# Fitting a minibinder to a helical face of KLLA0F16731p

A valine sits exposed on a helix of the Kluyveromyces protein KLLA0F16731p, with hydrophobic neighbours around it and acidic residues farther along. Our binder, a 73-residue miniprotein, lays two helices against this surface.

Target sequence: MTTSTADKMLKTLFVSLLDKNDRPLLVHAMDTESSQLEIKYNVLSNLALDYFGETTKGNMDAPPFYLFEMHEIVVYGEYLGQKGLKIVIGFNMREDDAIVPFFQKVKLYYLKSVINPFNDDWINQIRHKLDTLQLD

Starting binder: SEEELERLEREEKLLQKALKRVDRMLKYVDENPDEFSPEEARLYRSFLNEVKPTLKEELREIRREIRRVRRRQ

Here is the predicted structure of the unmutated complex.
């Protein structure tokens, strides 16, 4: 089987957080083309809810879980802790191992933001950290 | 095998659920015009209508594979 000669680099396209009641807390597009991309990522984050339930039934694989690919966007998901929060991250390609560090960073941003008892705007704090991650 | 068929049938159900969700999102956009600018509504409809045939084709492929597995039994 011959693979393409084009070099592709793994790129994070969006990060979404959904609460235990499946309400979106954050849908953050990593690129600058905001309104059209944000709408696409909102749709994909919503679709991910169905895939979470079926993917985790009897699945022995370690998270984060591959959920689906749609229009060249590869979507993975992971449950965060015992609070039922769902992390959904979209990438430009399928890389089951290489995507793990991005999930770890998002989990870390969440943990740092929610344990601060004086922070009543923790979603925006996570959004800001994601923006600065792109600059690094 | 029975494991292969069971997996395929789960995937069929998933794709059916995903198609229903796309239809619910389209209906929501149509029924809530005050929540969306005209441009936002257009973009939601455009993308959902791109997603829907992709899901339908995947469902057709899964159903074909289910038929192939059942014939081998």
């Amino acid at each position: 089987m011959t693979t393409s000669t084009a070099d592709k680099m793994l790129k994070t396209l969006f990060v979404s957080l959904l609460d235990k009641n499946d309400r979106p807390l954050l849908v953050h597009a990593m690129d600058t083309e905001s309104s059209q991309l944000e709408i696409k990522y909102n749709v994909l984050s919503n679709l991910a809810l169905d895939y979470f339930g079926e993917t985790t039934k009897g699945n022995m694989d370690a998270p984060p879980f591959y959920l689906f690919e749609m229009h060249e966007i590869v979507v993975y998901g992971e449950y965060l802790g015992q609070k039922g929060l769902k992390i959904v991250i979209g990438f430009n390609m399928r890389e089951d191992d290489a995507i793990v560090p991005f999930f770890q960073k998002v989990k870390l941003y969440y943990l740092k933001s929610v344990i601060n008892p004086f922070n009543d705007d923790w979603i925006n704090q996570i959004r800001h950290k994601l923006d600065t991650l792109q600059l690094d | 095998s029975e494991e292969e068929l069971e997996r395929l049938e789960r995937e069929e159900k998933l794709l059916q659920k995903a198609l229903k969700r796309v239809d619910r999102m389209l209906k929501y956009v149509d029924e809530n015009p005050d929540e969306f600018s005209p441009e936002e509504a257009r973009l939601y409809r455009s993308f959902l209508n791109e997603v829907k045939p992709t899901l339908k084709e995947e469902l057709r492929e899964i159903r074909r594979e289910i038929r192939r597995v059942r014939r081998r039994q």

All structures and outcomes here come from computed models assessed at the interface, not from measurements.

The valine is target Val43, surrounded at the start by binder Met25, Tyr44, Phe47 and Leu48. The binder's first helix also meets target Asp50 and Glu54, while its second reaches Met70 and His71. Each variant is made from the baseline, the best design so far, and its edits carry forward only if it improves on that baseline.

## 1. K17H and E50H

What happens when K17H and E50H put a histidine into each binder helix?

Prediction: The pair is expected to be strongly damaging. Binder Lys17 loses its salt bridge to target Glu54, and the shorter, mostly uncharged histidine only grazes Asp50. Binder position 50 also loses its backbone hydrogen bond to target His71. Either loss could matter.

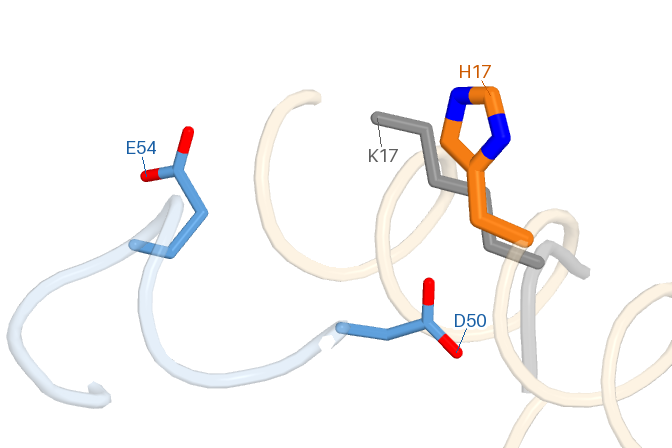
K17H near target Asp50 and Glu54, with the old side chain gray, the new one orange and target residues blue. In every panel, a dashed line is a polar contact in that particular model; the text goes by what most predictions agree on, which may be fewer bonds.

## 2. Q73L

Does Q73L, at the binder's tail, make a difference?

Prediction: The edit is expected to be neutral. Neither glutamine nor leucine keeps a lasting contact with the target.

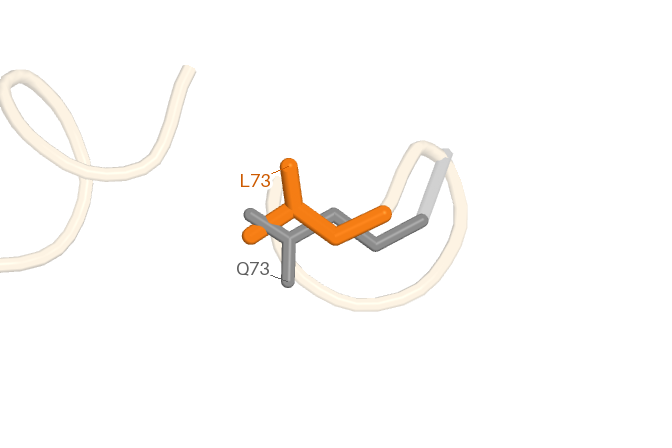
Q73L, with no target residue close enough to draw.

## 3. R21V

How does R21V fare in the first helix?

Prediction: Modelled binding is greatly reduced. Binder Arg21 forms a salt bridge with target Asp50, hydrogen-bonds to Asn46 and lies against Leu49. Valine touches Asn46, Leu47 and Asp50 but cannot make those polar bonds, which probably explains the cost.

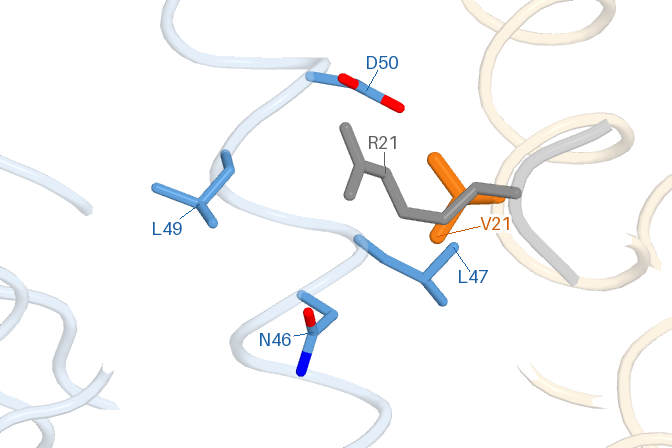
R21V with target Asn46, Leu47, Leu49 and Asp50.

## 4. A18R and Y44V

What if A18R enlarges a first-helix residue while Y44V shrinks one in the second?

Prediction: The combination is expected to be severely deleterious. In the baseline, binder Ala18 brushes target Leu47, Asp50 and Tyr51, and binder Tyr44 covers Ile39 and Val43. The variant cannot be placed reliably on the target, so crowding by arginine and lost aromatic packing remain guesses.

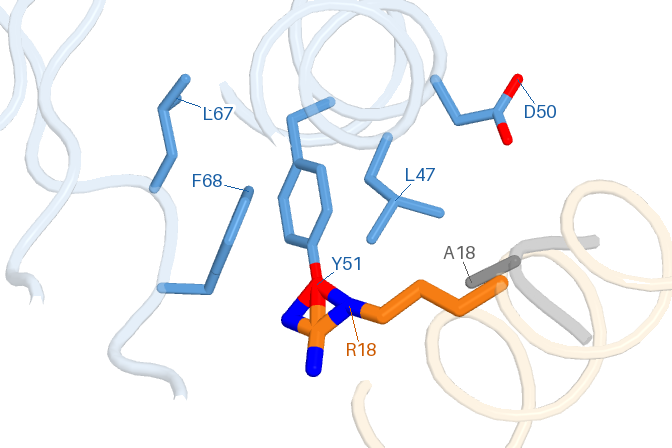
A18R with target Leu47, Asp50, Tyr51, Leu67 and Phe68.

## 5. A18D and M25F

What do A18D and M25F do together in the first helix?

Prediction: Computed binding is sharply reduced, again without a trustworthy bound arrangement. Aspartate might repel nearby target Asp50, while phenylalanine replaces a flexible methionine resting on target Val43 and Asn46. This variant cannot separate their effects.

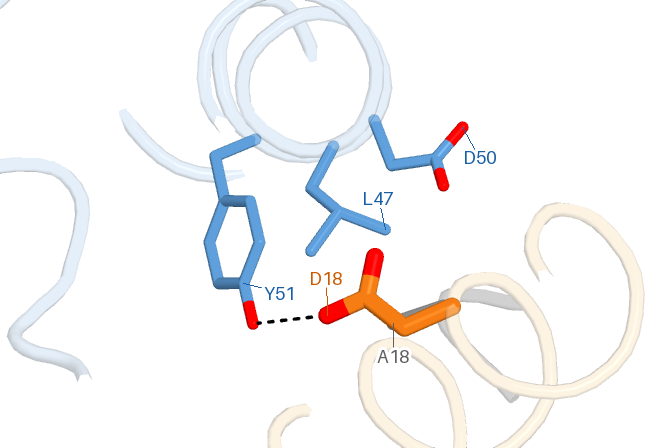
A18D with target Leu47, Asp50 and Tyr51.

## 6. Y44I

How does Y44I, replacing a ring with a branched chain, affect the design?

Prediction: It is expected to be highly damaging. Tyrosine spans target Ile39 and Val43, whereas isoleucine reaches only Ile39. Hydrophobic character without sufficient reach appears inadequate here.

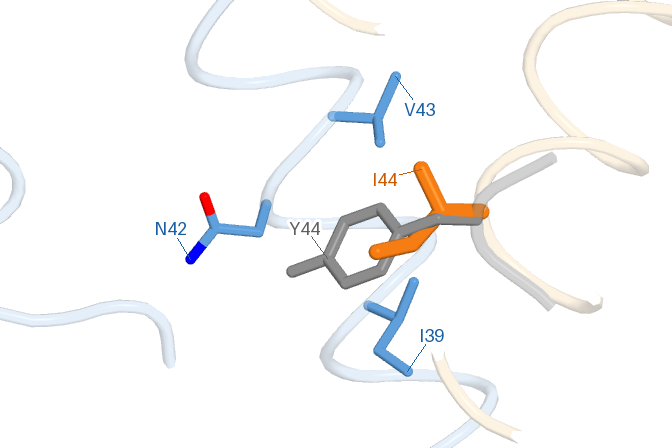
Y44I with target Ile39, Asn42 and Val43.

## 7. Y44W

What about the larger ring of Y44W?

Prediction: Modelled binding is reduced, though less severely. Tryptophan retains target Ile39 and Val43 and adds Asn42. However, binder Arg21 loses a hydrogen bond to target Asn46, and binder Glu40 leaves Ile39. The extra bulk may shift how the binder sits.

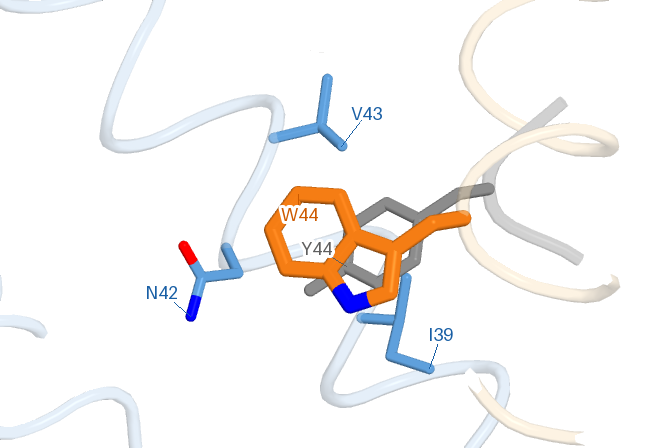
Y44W with target Ile39, Asn42 and Val43.

## 8. L48A

What follows from trimming a second-helix leucine with L48A?

Prediction: The edit is expected to be strongly deleterious. Leucine rests against target Val43, while alanine makes no lasting contact. Binder Arg21 also loses a hydrogen bond to target Asn46. A gap in the hydrophobic packing is a likely cause.

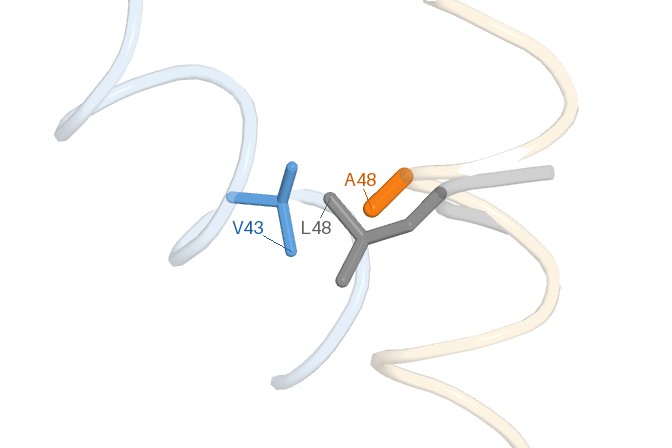
L48A with target Val43.

## 9. L43Q

What does L43Q do by making another second-helix leucine polar?

Prediction: It is expected to be tolerated. Glutamine meets target Gln36 and Ile39 just as leucine does. This position may be exposed enough for the amide to stay hydrated.

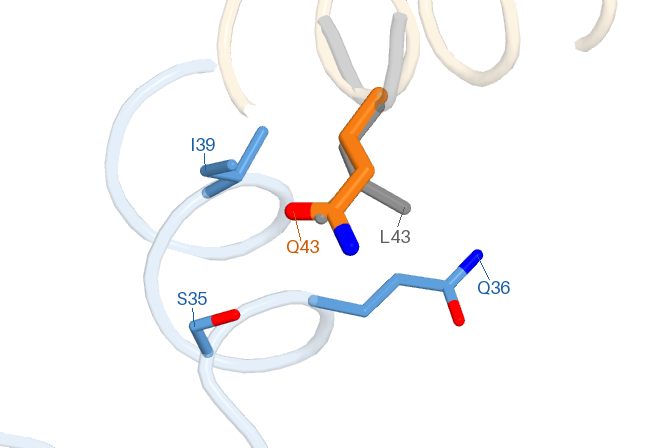
L43Q with target Ser35, Gln36 and Ile39.

## 10. L14I

Does moving a side-chain branch with L14I matter?

Prediction: The edit is expected to be beneficial, and it joins the baseline. In the first helix, isoleucine keeps leucine's contacts with target Tyr51 and Glu54 but releases Asp50. Binder Lys17 now leans on Asp50, while binder Arg21 loses a hydrogen bond to target Asn46. The local fit may be better, though these mixed changes offer no clear explanation.

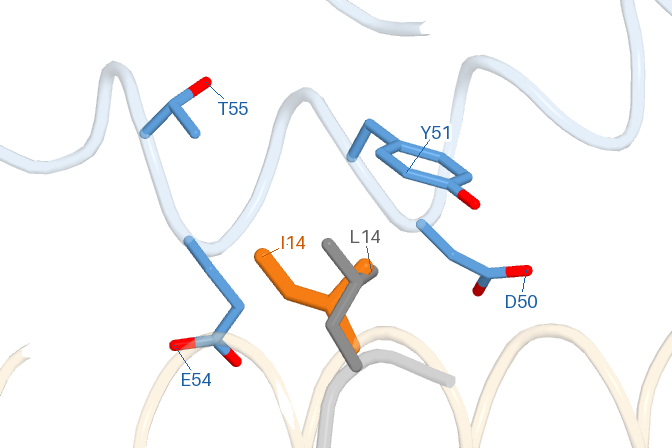
L14I with target Asp50, Tyr51, Glu54 and Thr55.

## 11. K13N and M25F

How do K13N and M25F, both in the first helix, compare with this baseline?

Prediction: Computed binding is reduced. Binder Asn13 hydrogen-bonds to target Glu54, which lysine only skims, and binder Phe25 touches Val43 and Asn46, where the baseline methionine meets only Asn46. These added contacts do not explain the decline, and neither edit can be blamed alone.

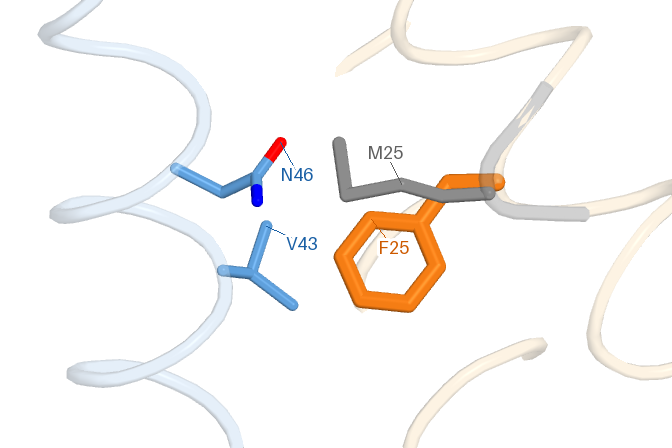
M25F with target Val43 and Asn46.

## 12. F47Y and V69A

What comes of F47Y and V69A in the second helix?

Prediction: The pair is expected to be advantageous, and both edits enter the baseline. Binder Tyr47 keeps the ring's contacts with target Lys40, Val43 and Leu44 but leaves His71, which gains a hydrogen bond with binder Thr54. Binder Tyr44 loses one with target Asn42. Position 69 has no lasting target contact either way, making tyrosine the likelier contributor, although its effect is not isolated.

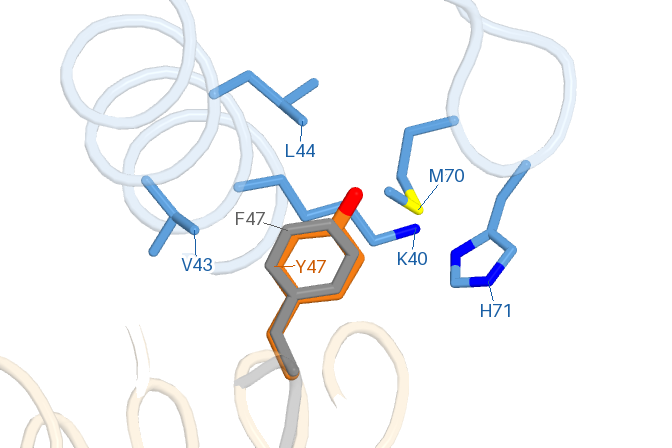
F47Y with target Lys40, Val43, Leu44, Met70 and His71.

## 13. K13R and A41V

What is the effect of K13R with A41V?

Prediction: Modelled binding is essentially unchanged. In this baseline, binder Lys13 forms a salt bridge with target Glu54, and arginine preserves it. Position 41, in the second helix, engages the target with neither side chain.

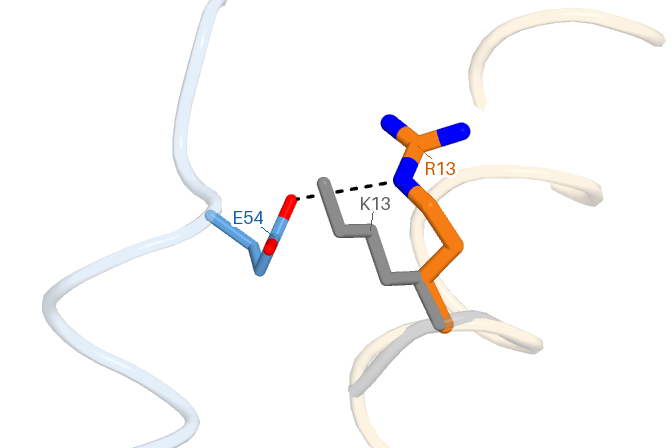
K13R with target Glu54.

## 14. L8P and R64K

How do L8P in the first helix and R64K in the second fare?

Prediction: They are expected to be tolerated. Neither position holds a target contact before or after. Proline often disrupts helices, but here it may lie far enough from the interface to matter little.

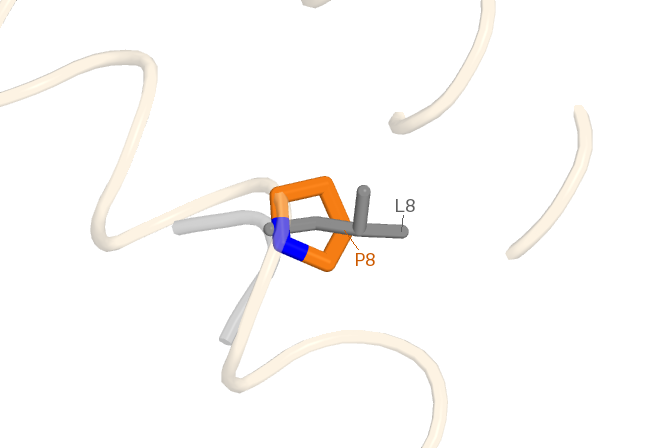
L8P, with no target residue near enough to show.

## 15. K13R and N49L

What if K13R is paired with N49L?

Prediction: The pair is expected to be neutral. Arginine maintains the salt bridge to target Glu54, and second-helix position 49 makes no persistent contact with either residue in place.

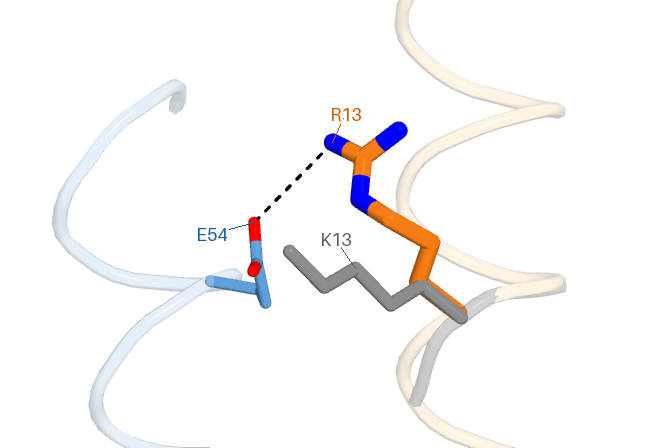
K13R beside target Glu54.

## 16. N49L

What does N49L do alone?

Prediction: Computed binding is about unchanged. Leucine, like asparagine, finds no steady partner on the target, so its hydrophobic surface apparently goes unused.

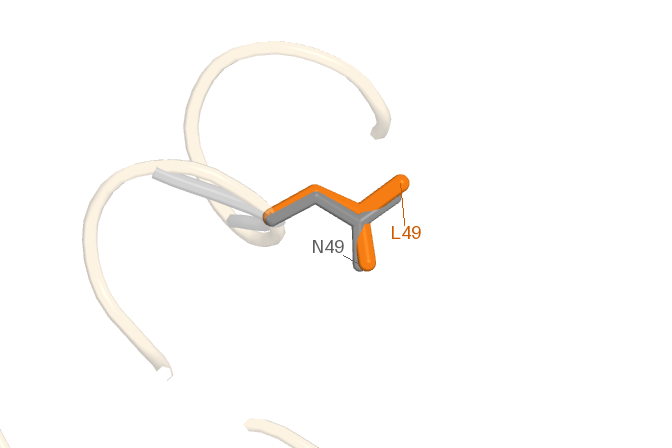
N49L, with no target residue within drawing range.

## 17. E50Q

Does removing a second-helix charge with E50Q matter?

Prediction: The edit is expected to be tolerated. Binder Glu50 now only brushes target His71, and glutamine does likewise, suggesting that the charge contributes little.

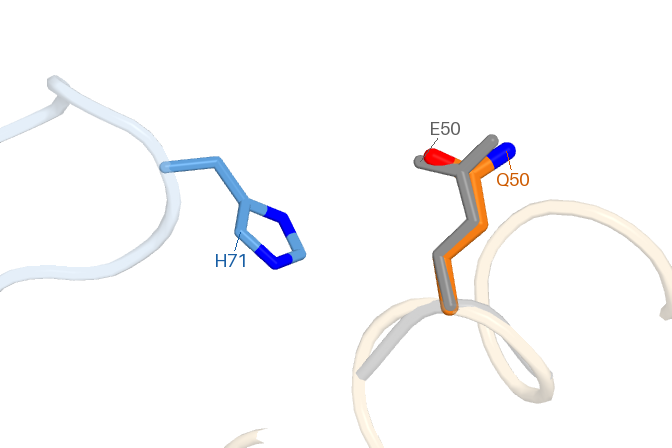
E50Q with target His71.

## 18. L48F

How does the interface respond to an aromatic ring from L48F?

Prediction: Modelled binding is greatly reduced. Phenylalanine still touches target Val43, but binder Tyr47 trades target Leu44 for Ile39, and binder Glu50 settles against His71. The ring may displace its neighbours. Together with L48A, this suggests a space suited to leucine's size.

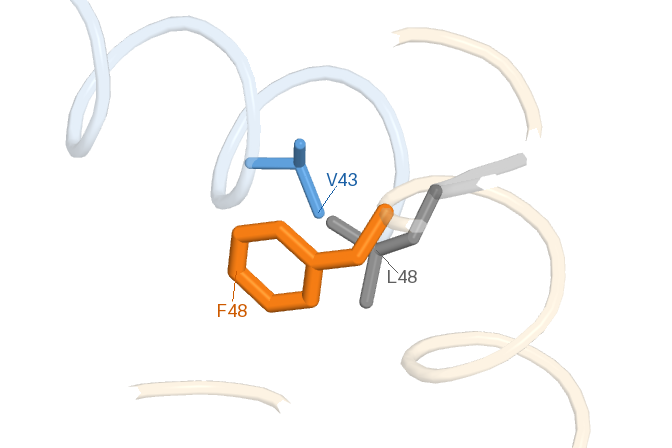
L48F with target Val43.

## 19. K13R

What does K13R do by itself?

Prediction: It is expected to be neutral. Both lysine and arginine form the salt bridge with target Glu54, so either positive side chain seems to serve.

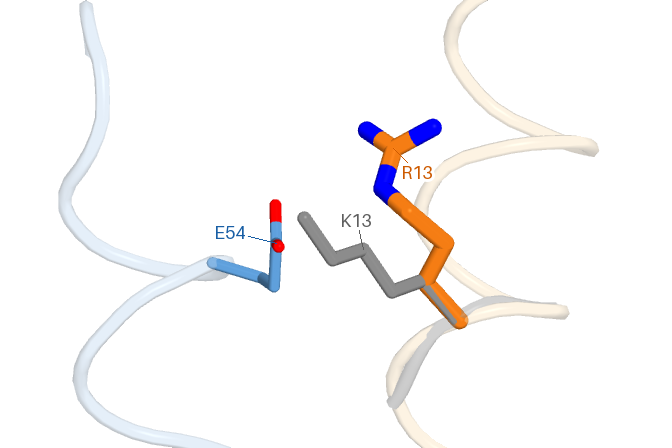
K13R next to target Glu54.

## The resulting design and what the target wants

The best design is variant 12, carrying L14I, F47Y and V69A. Its predicted binding is greatly improved over the start, and its interface is modelled with confidence.

Final binder: SEEELERLEREEKILQKALKRVDRMLKYVDENPDEFSPEEARLYRSYLNEVKPTLKEELREIRREIRRARRRQ

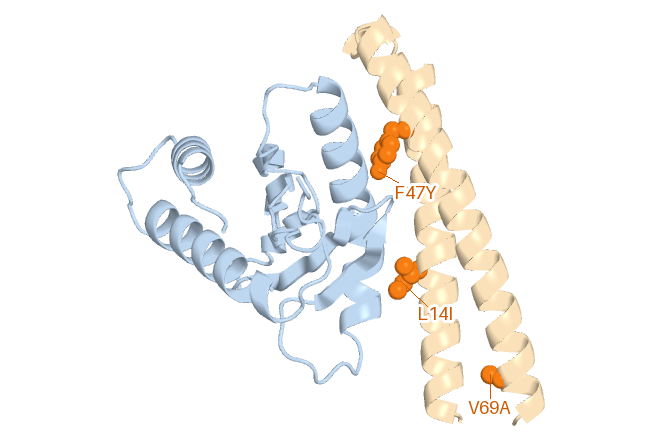
The final complex, with the target pale blue, the binder pale orange and side chains that differ from the start as orange spheres.

Around target Val43, the predictions favor carefully sized side chains on the binder's second helix: tyrosine at 44, leucine at 48 and an aromatic ring at 47, tyrosine in the best design. Binder position 43 accepts leucine or glutamine. Binder Val51, Thr54 and Leu55 cover target Met70, though alternatives there are untested.

Along the target's acidic stretch, they favor positive partners: binder Arg21 for target Asp50, and lysine or arginine at 13, probably with Lys17, for Glu54. Isoleucine is preferred to leucine at binder position 14, against target Tyr51.

The predictions disfavor replacing binder Arg21 with valine, or shrinking or enlarging residues 44 and 48. Charge at 18 and phenylalanine at 25 also warrant caution, although that evidence comes only from paired edits.